# Editing a minibinder against a bacterial DUF6917 domain-containing protein

The target is a bacterial DUF6917 domain-containing protein.

Target sequence: MSDPYAKGMLRVHPYAKKKDVVGELVAILEGKLENRGLQLIKPISRALAEDEIHEIIVTDETDAGPGKQVNRIAYLAFFEVKGGGVIVAGDPVFLKGKLLGHIAGFDETHMPNHINIVIKSEERQSGVSIGAEIGQQLLIKSPD

Starting binder sequence: GFNINPDGLYEKVKERIKEIENPELRRSVKAFLQAAGGDDEEFASKLESFAESLPDEKKEELKRFIEEVQQ

The two are predicted to dock like this:
Amino acid sequence: MSDPYAKGMLRVHPYAKKKDVVGELVAILEGKLENRGLQLIKPISRALAEDEIHEIIVTDETDAGPGKQVNRIAYLAFFEVKGGGVIVAGDPVFLKGKLLGHIAGFDETHMPNHINIVIKSEERQSGVSIGAEIGQQLLIKSPD
Amino acid sequence: GFNINPDGLYEKVKERIKEIENPELRRSVKAFLQAAGGDDEEFASKLESFAESLPDEKKEELKRFIEEVQQ
Repeated sequence: MSDPYAKGMLRVHPYAKKKDVVGELVAILEGKLENRGLQLIKPISRALAEDEIHEIIVTDETDAGPGKQVNRIAYLAFFEVKGGGVIVAGDPVFLKGKLLGHIAGFDETHMPNHINIVIKSEERQSGVSIGAEIGQQLLIKSPD
Repeated sequence: GFNINPDGLYEKVKERIKEIENPELRRSVKAFLQAAGGDDEEFASKLESFAESLPDEKKEELKRFIEEVQQ
């Protein structure tokens, strides 16, 4: 009997490709905190819908991830979702085609109003520090 | 920077947001209103952070607006 899963269909990668989530920066932020106490939620994914406004926060803490607390942060920007979809911890995040970092997790202290999307990066820089500008495209893609 | 008093700031800004002349600045302030959801302390904190990022002309426009709504 020819089972479609026996011929390698069961080998589908666990992180199947998903649609890019597209955002546009609507406010650039400045500021760093050393002891912010952000508690990242345990779920690894969130669905974003068009027209929602969410915040990007950056950390340089190498152990940042779902369920972890993050203390060293920099504020990057608010963005408006222009193309919705699912974002997942580990997803690479690009601004104007340049890799900013990878999603570490989410803080939902301010739900239902907005999500703090926490990105892990080698350098903890604010939106002002990296020269971000209103209108620039933010792109959240499937991991490579 | 700004002397932002958070007491009642969210509602004062919401009521008078159309008075912001620069459309890009007005869009950003609308985003803060949507994101803050009526929390004066968070709204004031994020608005201050945003103000620190602005070039002088837009910062002065925002400063004048905030001063007016707090009167």

Every structure and binding outcome here is computed rather than measured.

## p.Ala35Ser and p.Ser49Glu

Introduce p.Ala35Ser and p.Ser49Glu into the starting binder, the first reference, and what you get is a large decline in predicted binding. In the reference, Ala35 lies against target Phe78 and His114, while Ser49 hydrogen-bonds to the backbone of target Glu30. The candidate cannot be placed reliably. A buried hydroxyl or repulsion between glutamates could be responsible, but the edits are not separated. Neither is kept.

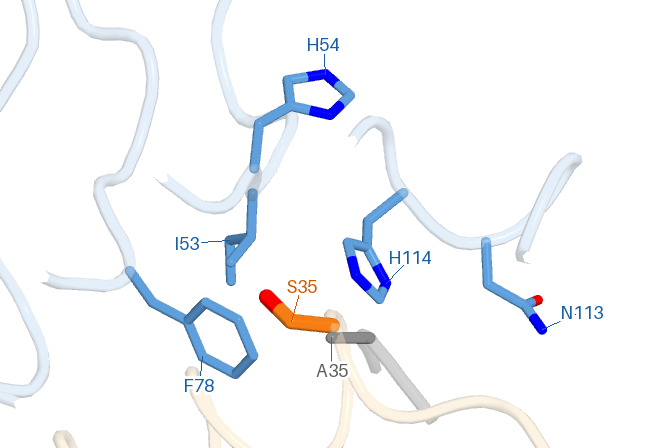
The p.Ala35Ser edit, overlaid on the reference pose, with the old side chain gray, the new one orange and target residues, including Phe78 and His114, blue. In every panel, a dashed line is a polar contact in that particular model; a bond that most other predictions lack is treated as absent in the text.

## p.Gln34Lys and p.Ala36Phe

The predicted outcome of p.Gln34Lys with p.Ala36Phe is a much more stable complex. Lys34 retains glutamine's contact with target Ile53 and adds a hydrogen bond to the backbone of target Asp51. Where Ala36 only grazes target Asn113, Phe36 makes a backbone hydrogen bond to it and reaches from its loop to target Phe78 and His114. These rings plausibly suit an aromatic partner, although either edit may contribute. This candidate becomes the reference.

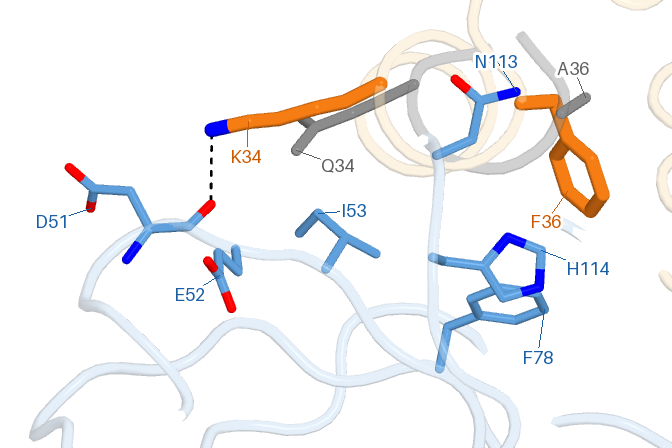
The p.Gln34Lys and p.Ala36Phe edits beside target Asp51, Ile53, Phe78, Asn113 and His114.

## p.Glu24Lys and p.Phe36Ala

Adding p.Glu24Lys and p.Phe36Ala to the binder is expected to make binding much weaker. Binder residue 24 skims target Ile134 with either charge, but Ala36 gives up target Phe78, Asn113 and His114. The binder shifts, and its Arg27 loses salt bridges to target Glu24 and Glu80, while its Lys34 gains one to Glu80. Losing the ring is a plausible cause, though the charge reversal may also matter. The reference stands.

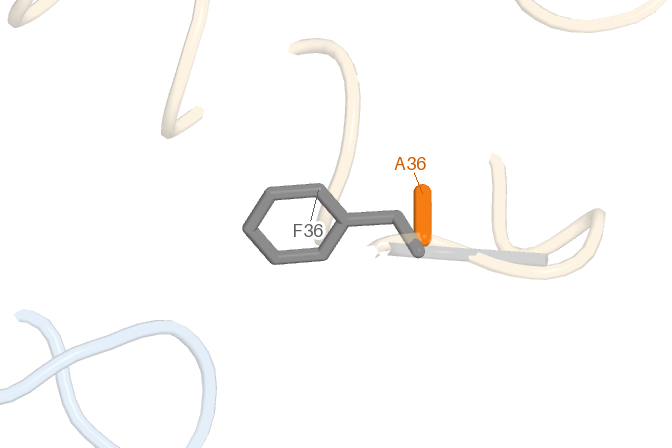
The p.Phe36Ala edit, with the reference overlaid on the candidate's pose and no target residue near enough to draw.

## p.Arg27Asn and p.Lys34His

On this prediction, p.Arg27Asn with p.Lys34His would make binding far weaker. From helix 2, the reference's Arg27 pairs with target Glu24 and Glu80, and its Lys34 reaches the backbone of target Asp51. Shorter, largely neutral side chains may serve this acidic region poorly, but the candidate yields no dependable pose in which to check. Both edits are dropped.

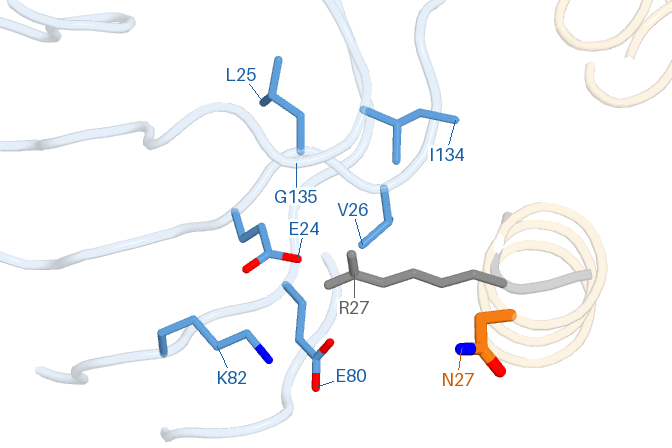
The p.Arg27Asn edit near target Glu24, Val26, Glu80 and Lys82.

## p.Ser28Lys and p.Phe32His

Introduce p.Ser28Lys and p.Phe32His, and predicted binding falls steeply. Binder Ser28 hydrogen-bonds to the backbone of target Val26, and binder Phe32 covers target Ala27 and Phe78. The candidate's placement is uncertain. Lysine may be too long for a site so near the target's strand, and histidine too polar for the hydrophobic patch. The reference is unchanged.

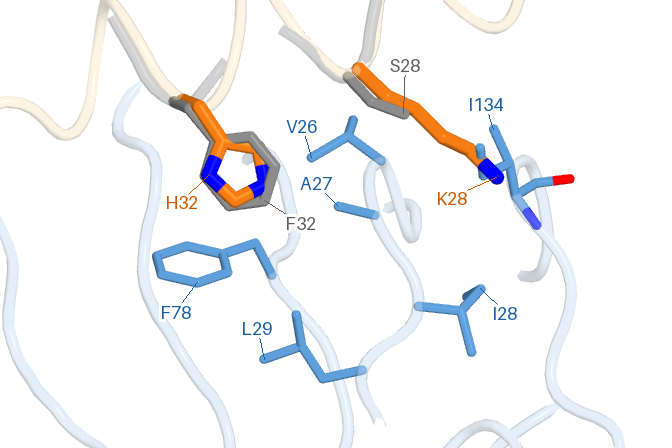
The p.Ser28Lys and p.Phe32His edits, overlaid on the reference pose, with target Val26, Ala27 and Phe78.

## p.Glu24Asp

The computed outcome of p.Glu24Asp is a more stable complex. Aspartate keeps the charge at this helix 2 position but is one methylene shorter, and it settles against target Ile134, which glutamate only brushes. The closer fit may explain the gain, even though binder Ser53 loses its hydrogen bond to the backbone of target Ile28. The edit joins the reference.

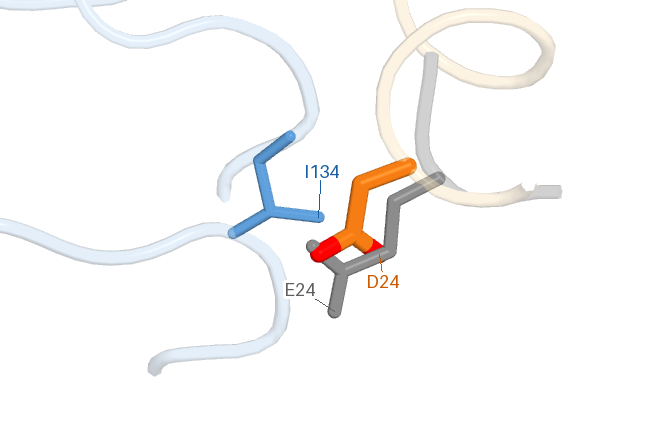
The p.Glu24Asp edit beside target Ile134.

## p.Asp24Glu and p.Ala31Met

Adding p.Asp24Glu and p.Ala31Met should, by prediction, make binding weaker. Restoring glutamate loosens the contact with target Ile134, and Met31 meets the same target residues as alanine, Val26 and Ile53. Nearby, binder Arg27 and Ser28 lose packing against target Val26 and Ala27. Methionine may crowd the helix, but undoing the previous edit could explain the decline by itself. Neither edit is retained.

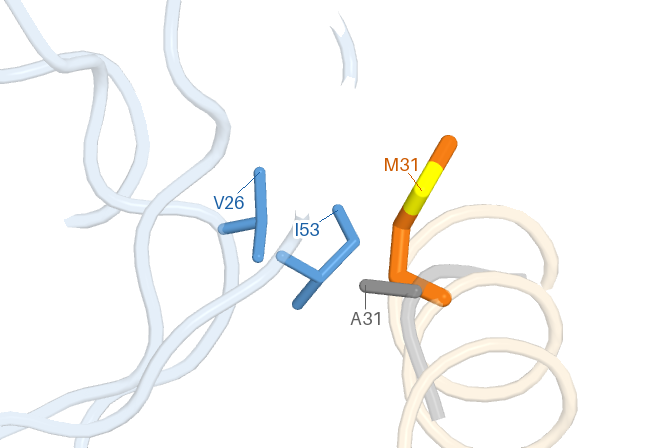
The p.Ala31Met edit with target Val26 and Ile53.

## p.Phe32Pro and p.Lys34Arg

On this prediction, p.Phe32Pro with p.Lys34Arg would make binding much weaker. Arg34 preserves lysine's contacts, whereas Pro32 leaves target Ala27 and scarcely reaches target Phe78. The pose moves, and binder Asp24, Arg27 and Ala31 all lose packing contacts. Proline lacks the amide hydrogen that a helix uses, so distortion of helix 2 is a likely, though unisolated, cause. The reference stays.

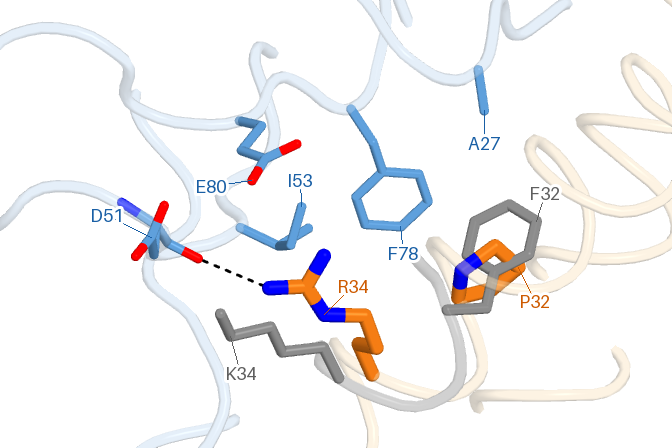
The p.Phe32Pro and p.Lys34Arg edits among target Ala27, Asp51, Ile53 and Phe78.

## p.Asp24Met

Introduce p.Asp24Met and what you get is a decline in modelled binding. Both side chains rest against target Ile134, so the contacts do not explain it. Since aspartate outperforms both glutamate and methionine, a short side chain may suit this position. Asp24 remains in the reference.

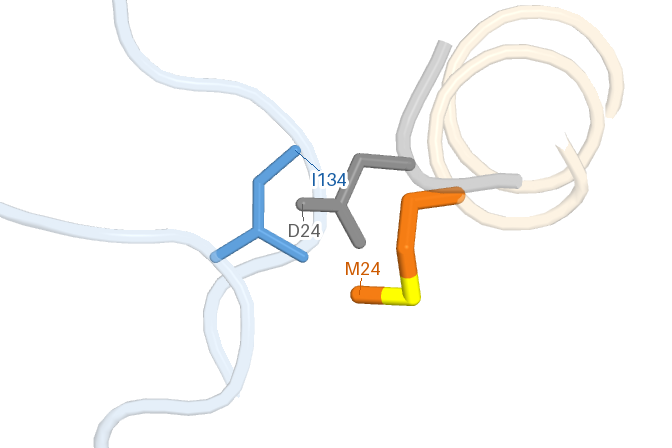
The p.Asp24Met edit next to target Ile134.

## p.Phe32Leu and p.Ser49Leu

Together, p.Phe32Leu and p.Ser49Leu are predicted to stabilize the complex. Leu32 still covers target Ala27 and Phe78. In helix 3, Ser49 has no persistent contact in the current reference, but Leu49 nestles against target Leu29 and Tyr75 and forms a backbone-to-backbone hydrogen bond with target Glu30. Binder Ser53 regains its bond to target Ile28, although binder Arg27 loses its salt bridge to target Glu80. Added hydrophobic burial may seat helix 3 better, but the credit belongs to the pair. Both enter the reference.

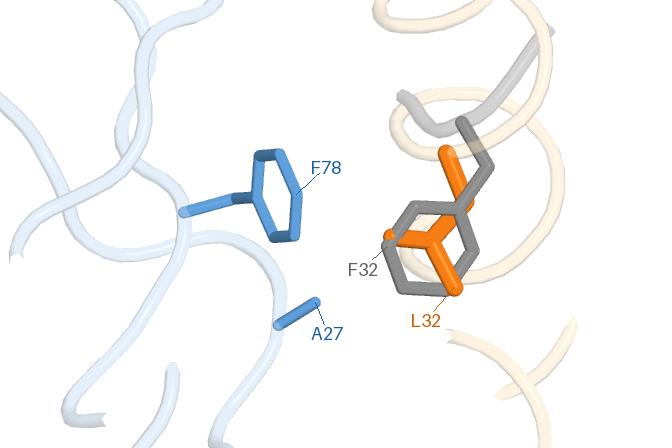
The p.Phe32Leu edit with target Ala27 and Phe78.

## p.Phe50Leu and p.Lys59Tyr

Adding p.Phe50Leu and p.Lys59Tyr should leave predicted binding about the same. Phe50 rests on target Ala27, while the smaller leucine only skims target Ala27, Ile28 and Leu29. Binder residue 59, in helix 4, has no lasting target contact in either form. The ring at position 50 therefore seems dispensable, but without a gain the reference stands.

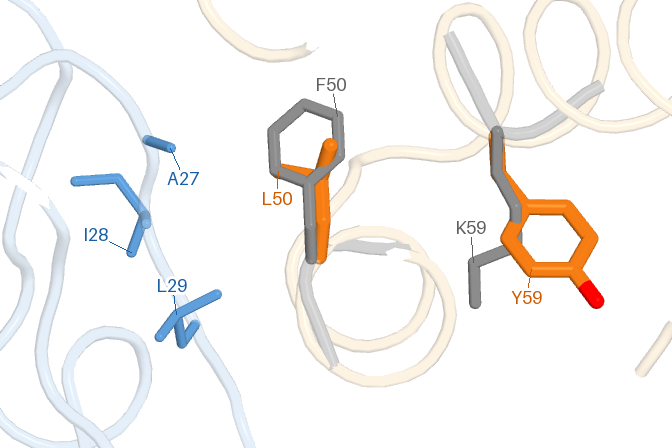
The p.Phe50Leu and p.Lys59Tyr edits, with target Ala27, Ile28 and Leu29.

## p.Lys46Ala

On this prediction, p.Lys46Ala would make little difference to binding. Lys46, in helix 3, forms a salt bridge with target Glu55 and lies along target Tyr75 and Phe78; alanine merely brushes target Leu29. The lost contacts would suggest a penalty, but the cost of stripping water from lysine may offset what they provide. The reference keeps Lys46.

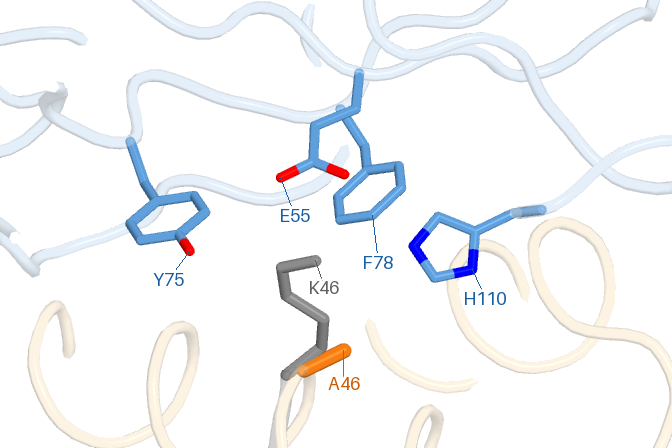
The p.Lys46Ala edit near target Glu55, Tyr75, Phe78 and His110.

## p.Lys46Ala and p.Ser53Ala

Introduce p.Lys46Ala together with p.Ser53Ala, and predicted binding drops sharply. The salt bridge to target Glu55 and serine's hydrogen bond to the backbone of target Ile28 both disappear. Ala53 now meets target Leu29, Tyr75 and Glu30, the partners of binder Leu49 in the reference, which suggests that helix 3 slips by about a turn. The candidate is set aside.

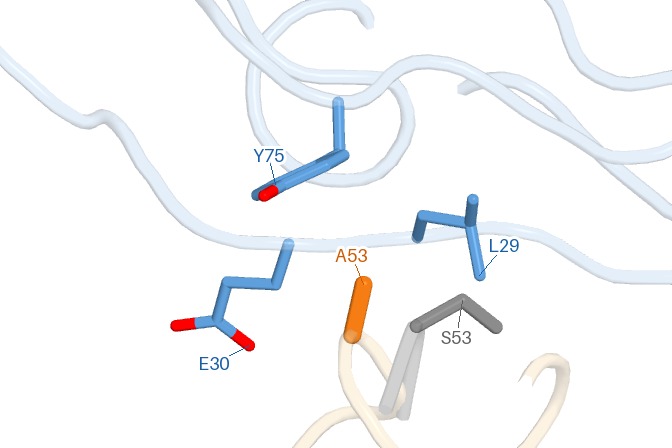
The p.Ser53Ala edit, with the reference overlaid on the candidate's pose, beside target Leu29, Glu30 and Tyr75.

## p.Glu15Asn and p.Ser53Ala

The predicted outcome of p.Glu15Asn with p.Ser53Ala is a complex of about the same stability. Binder residue 15, in helix 1, makes no consistent target contact before or after. Ala53 loses the hydrogen bond but stays against target Ile28 and Leu29. Binder Lys46 and Ser53 thus appear to back each other up: either can go, but losing both is costly. The reference is retained.

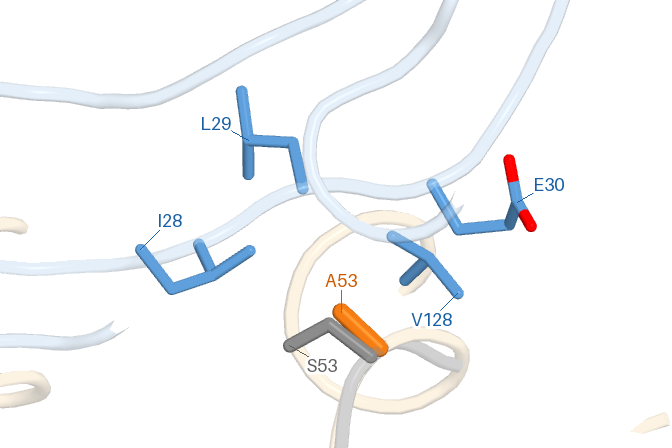
The p.Ser53Ala edit among target Ile28, Leu29, Glu30 and Val128.

## p.Gly37Ile, p.Glu42Gly and p.Glu52Asn

Adding p.Gly37Ile, p.Glu42Gly and p.Glu52Asn is expected to make binding tighter. In the loop, Ile37 makes a backbone hydrogen bond to target Asn113, which glycine hardly reaches. Gly42 surrenders most of glutamate's contact with target His110. Asn52 stays against target Glu30 and adds a hydrogen bond to its backbone, perhaps also relieving repulsion between two acids. The individual contributions are unresolved, and all three edits pass into the reference.

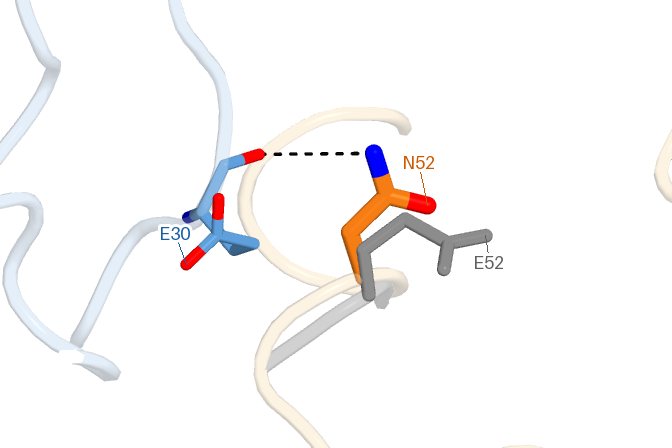
The p.Glu52Asn edit beside target Glu30.

## p.Phe36Tyr, p.Ile37Pro and p.Phe50Leu

On this prediction, p.Phe36Tyr, p.Ile37Pro and p.Phe50Leu would leave binding much as it is. Tyr36 keeps phenylalanine's contacts with target Phe78, His110 and His114, suggesting that either ring serves. Pro37 trades the hydrogen bond to target Asn113 for packing, and Leu50 loosens the contact with target Ala27. Binder Arg27 regains its salt bridge to target Glu80 but nears the like charge of target Lys82. Small effects may cancel, and the reference stays.

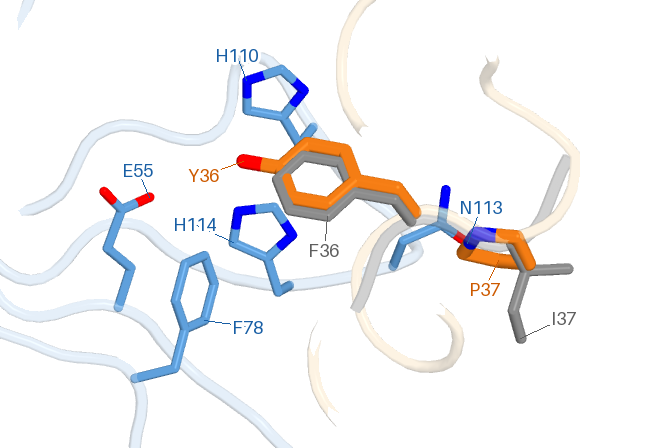
The p.Phe36Tyr and p.Ile37Pro edits with target Phe78, His110, Asn113 and His114.

## p.Leu49Ile

Introduce p.Leu49Ile and what you get is no real shift in predicted binding. Isoleucine holds on to target Tyr75 but loses target Leu29 and the backbone bond with target Glu30. Binder Phe50 takes up contact with that leucine, which may compensate. The reference keeps Leu49.

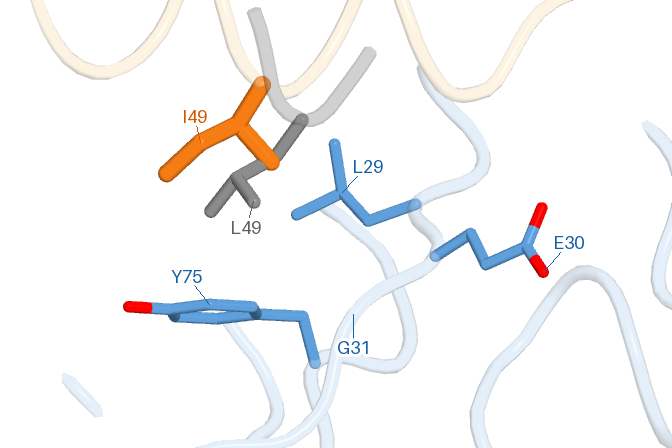
The p.Leu49Ile edit near target Leu29, Glu30, Gly31 and Tyr75.

## p.Lys34Glu

As computed, p.Lys34Glu leaves the stability of the complex essentially unchanged. Glutamate loses the hydrogen bond to the backbone of target Asp51 but still lies against target Ile53. Neither that bond nor the positive charge seems essential here, which hints that Phe36 supplies more of the gain seen when it arrives with Lys34. The edit is not adopted.

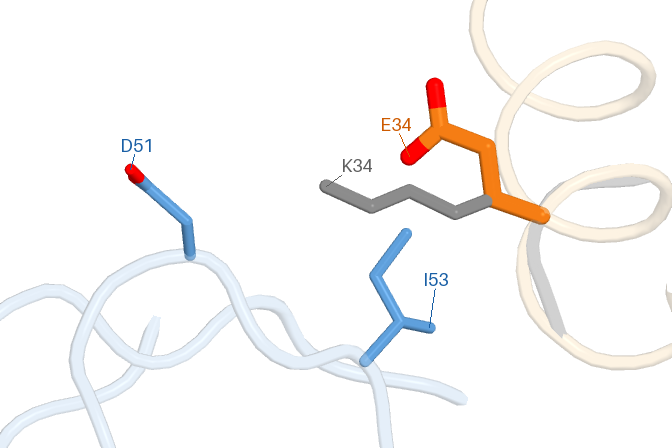
The p.Lys34Glu edit beside target Asp51 and Ile53.

## The resulting design

The best design overall carries p.Glu24Asp, p.Phe32Leu, p.Gln34Lys, p.Ala36Phe, p.Gly37Ile, p.Glu42Gly, p.Ser49Leu and p.Glu52Asn. It is predicted to bind far better than the starting binder, and its interface is modelled with confidence.

Final binder sequence: GFNINPDGLYEKVKERIKEIENPDLRRSVKALLKAFIGDDEGFASKLELFANSLPDEKKEELKRFIEEVQQ

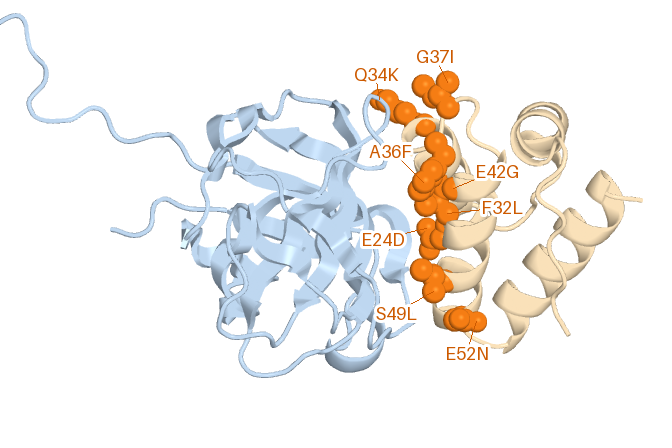
The whole final complex, with the target pale blue, the binder pale orange and side chains that differ from the start as orange spheres.

## What this target wants from a binder

The predictions favor a hydrophobic center around target Phe78: leucine or phenylalanine at binder position 32, and an aromatic ring at 36 that also reaches target His110 and His114. Leucine or isoleucine at binder position 49 extends this surface to target Tyr75. The favored designs retain small residues at binder Ser28, Ala31 and Ala35, although these are tested only in paired edits.

Around that center, the predictions favor binder Asp24 against target Ile134 and binder Arg27 paired with target Glu24. Binder Ile37 and Asn52, favored as a group with Gly42, add hydrogen bonds to target Asn113 and Glu30. Binder position 34 accepts a long side chain of either charge against target Ile53, and position 50 tolerates leucine.

The predictions argue against glutamate or methionine at binder position 24 and against removing binder Lys46 and Ser53 together. With less certainty, because the edits come in pairs, they also disfavor proline or histidine at 32, bulk at 28, serine at 35, glutamate at 49, and the loss of Arg27 or the ring at 36.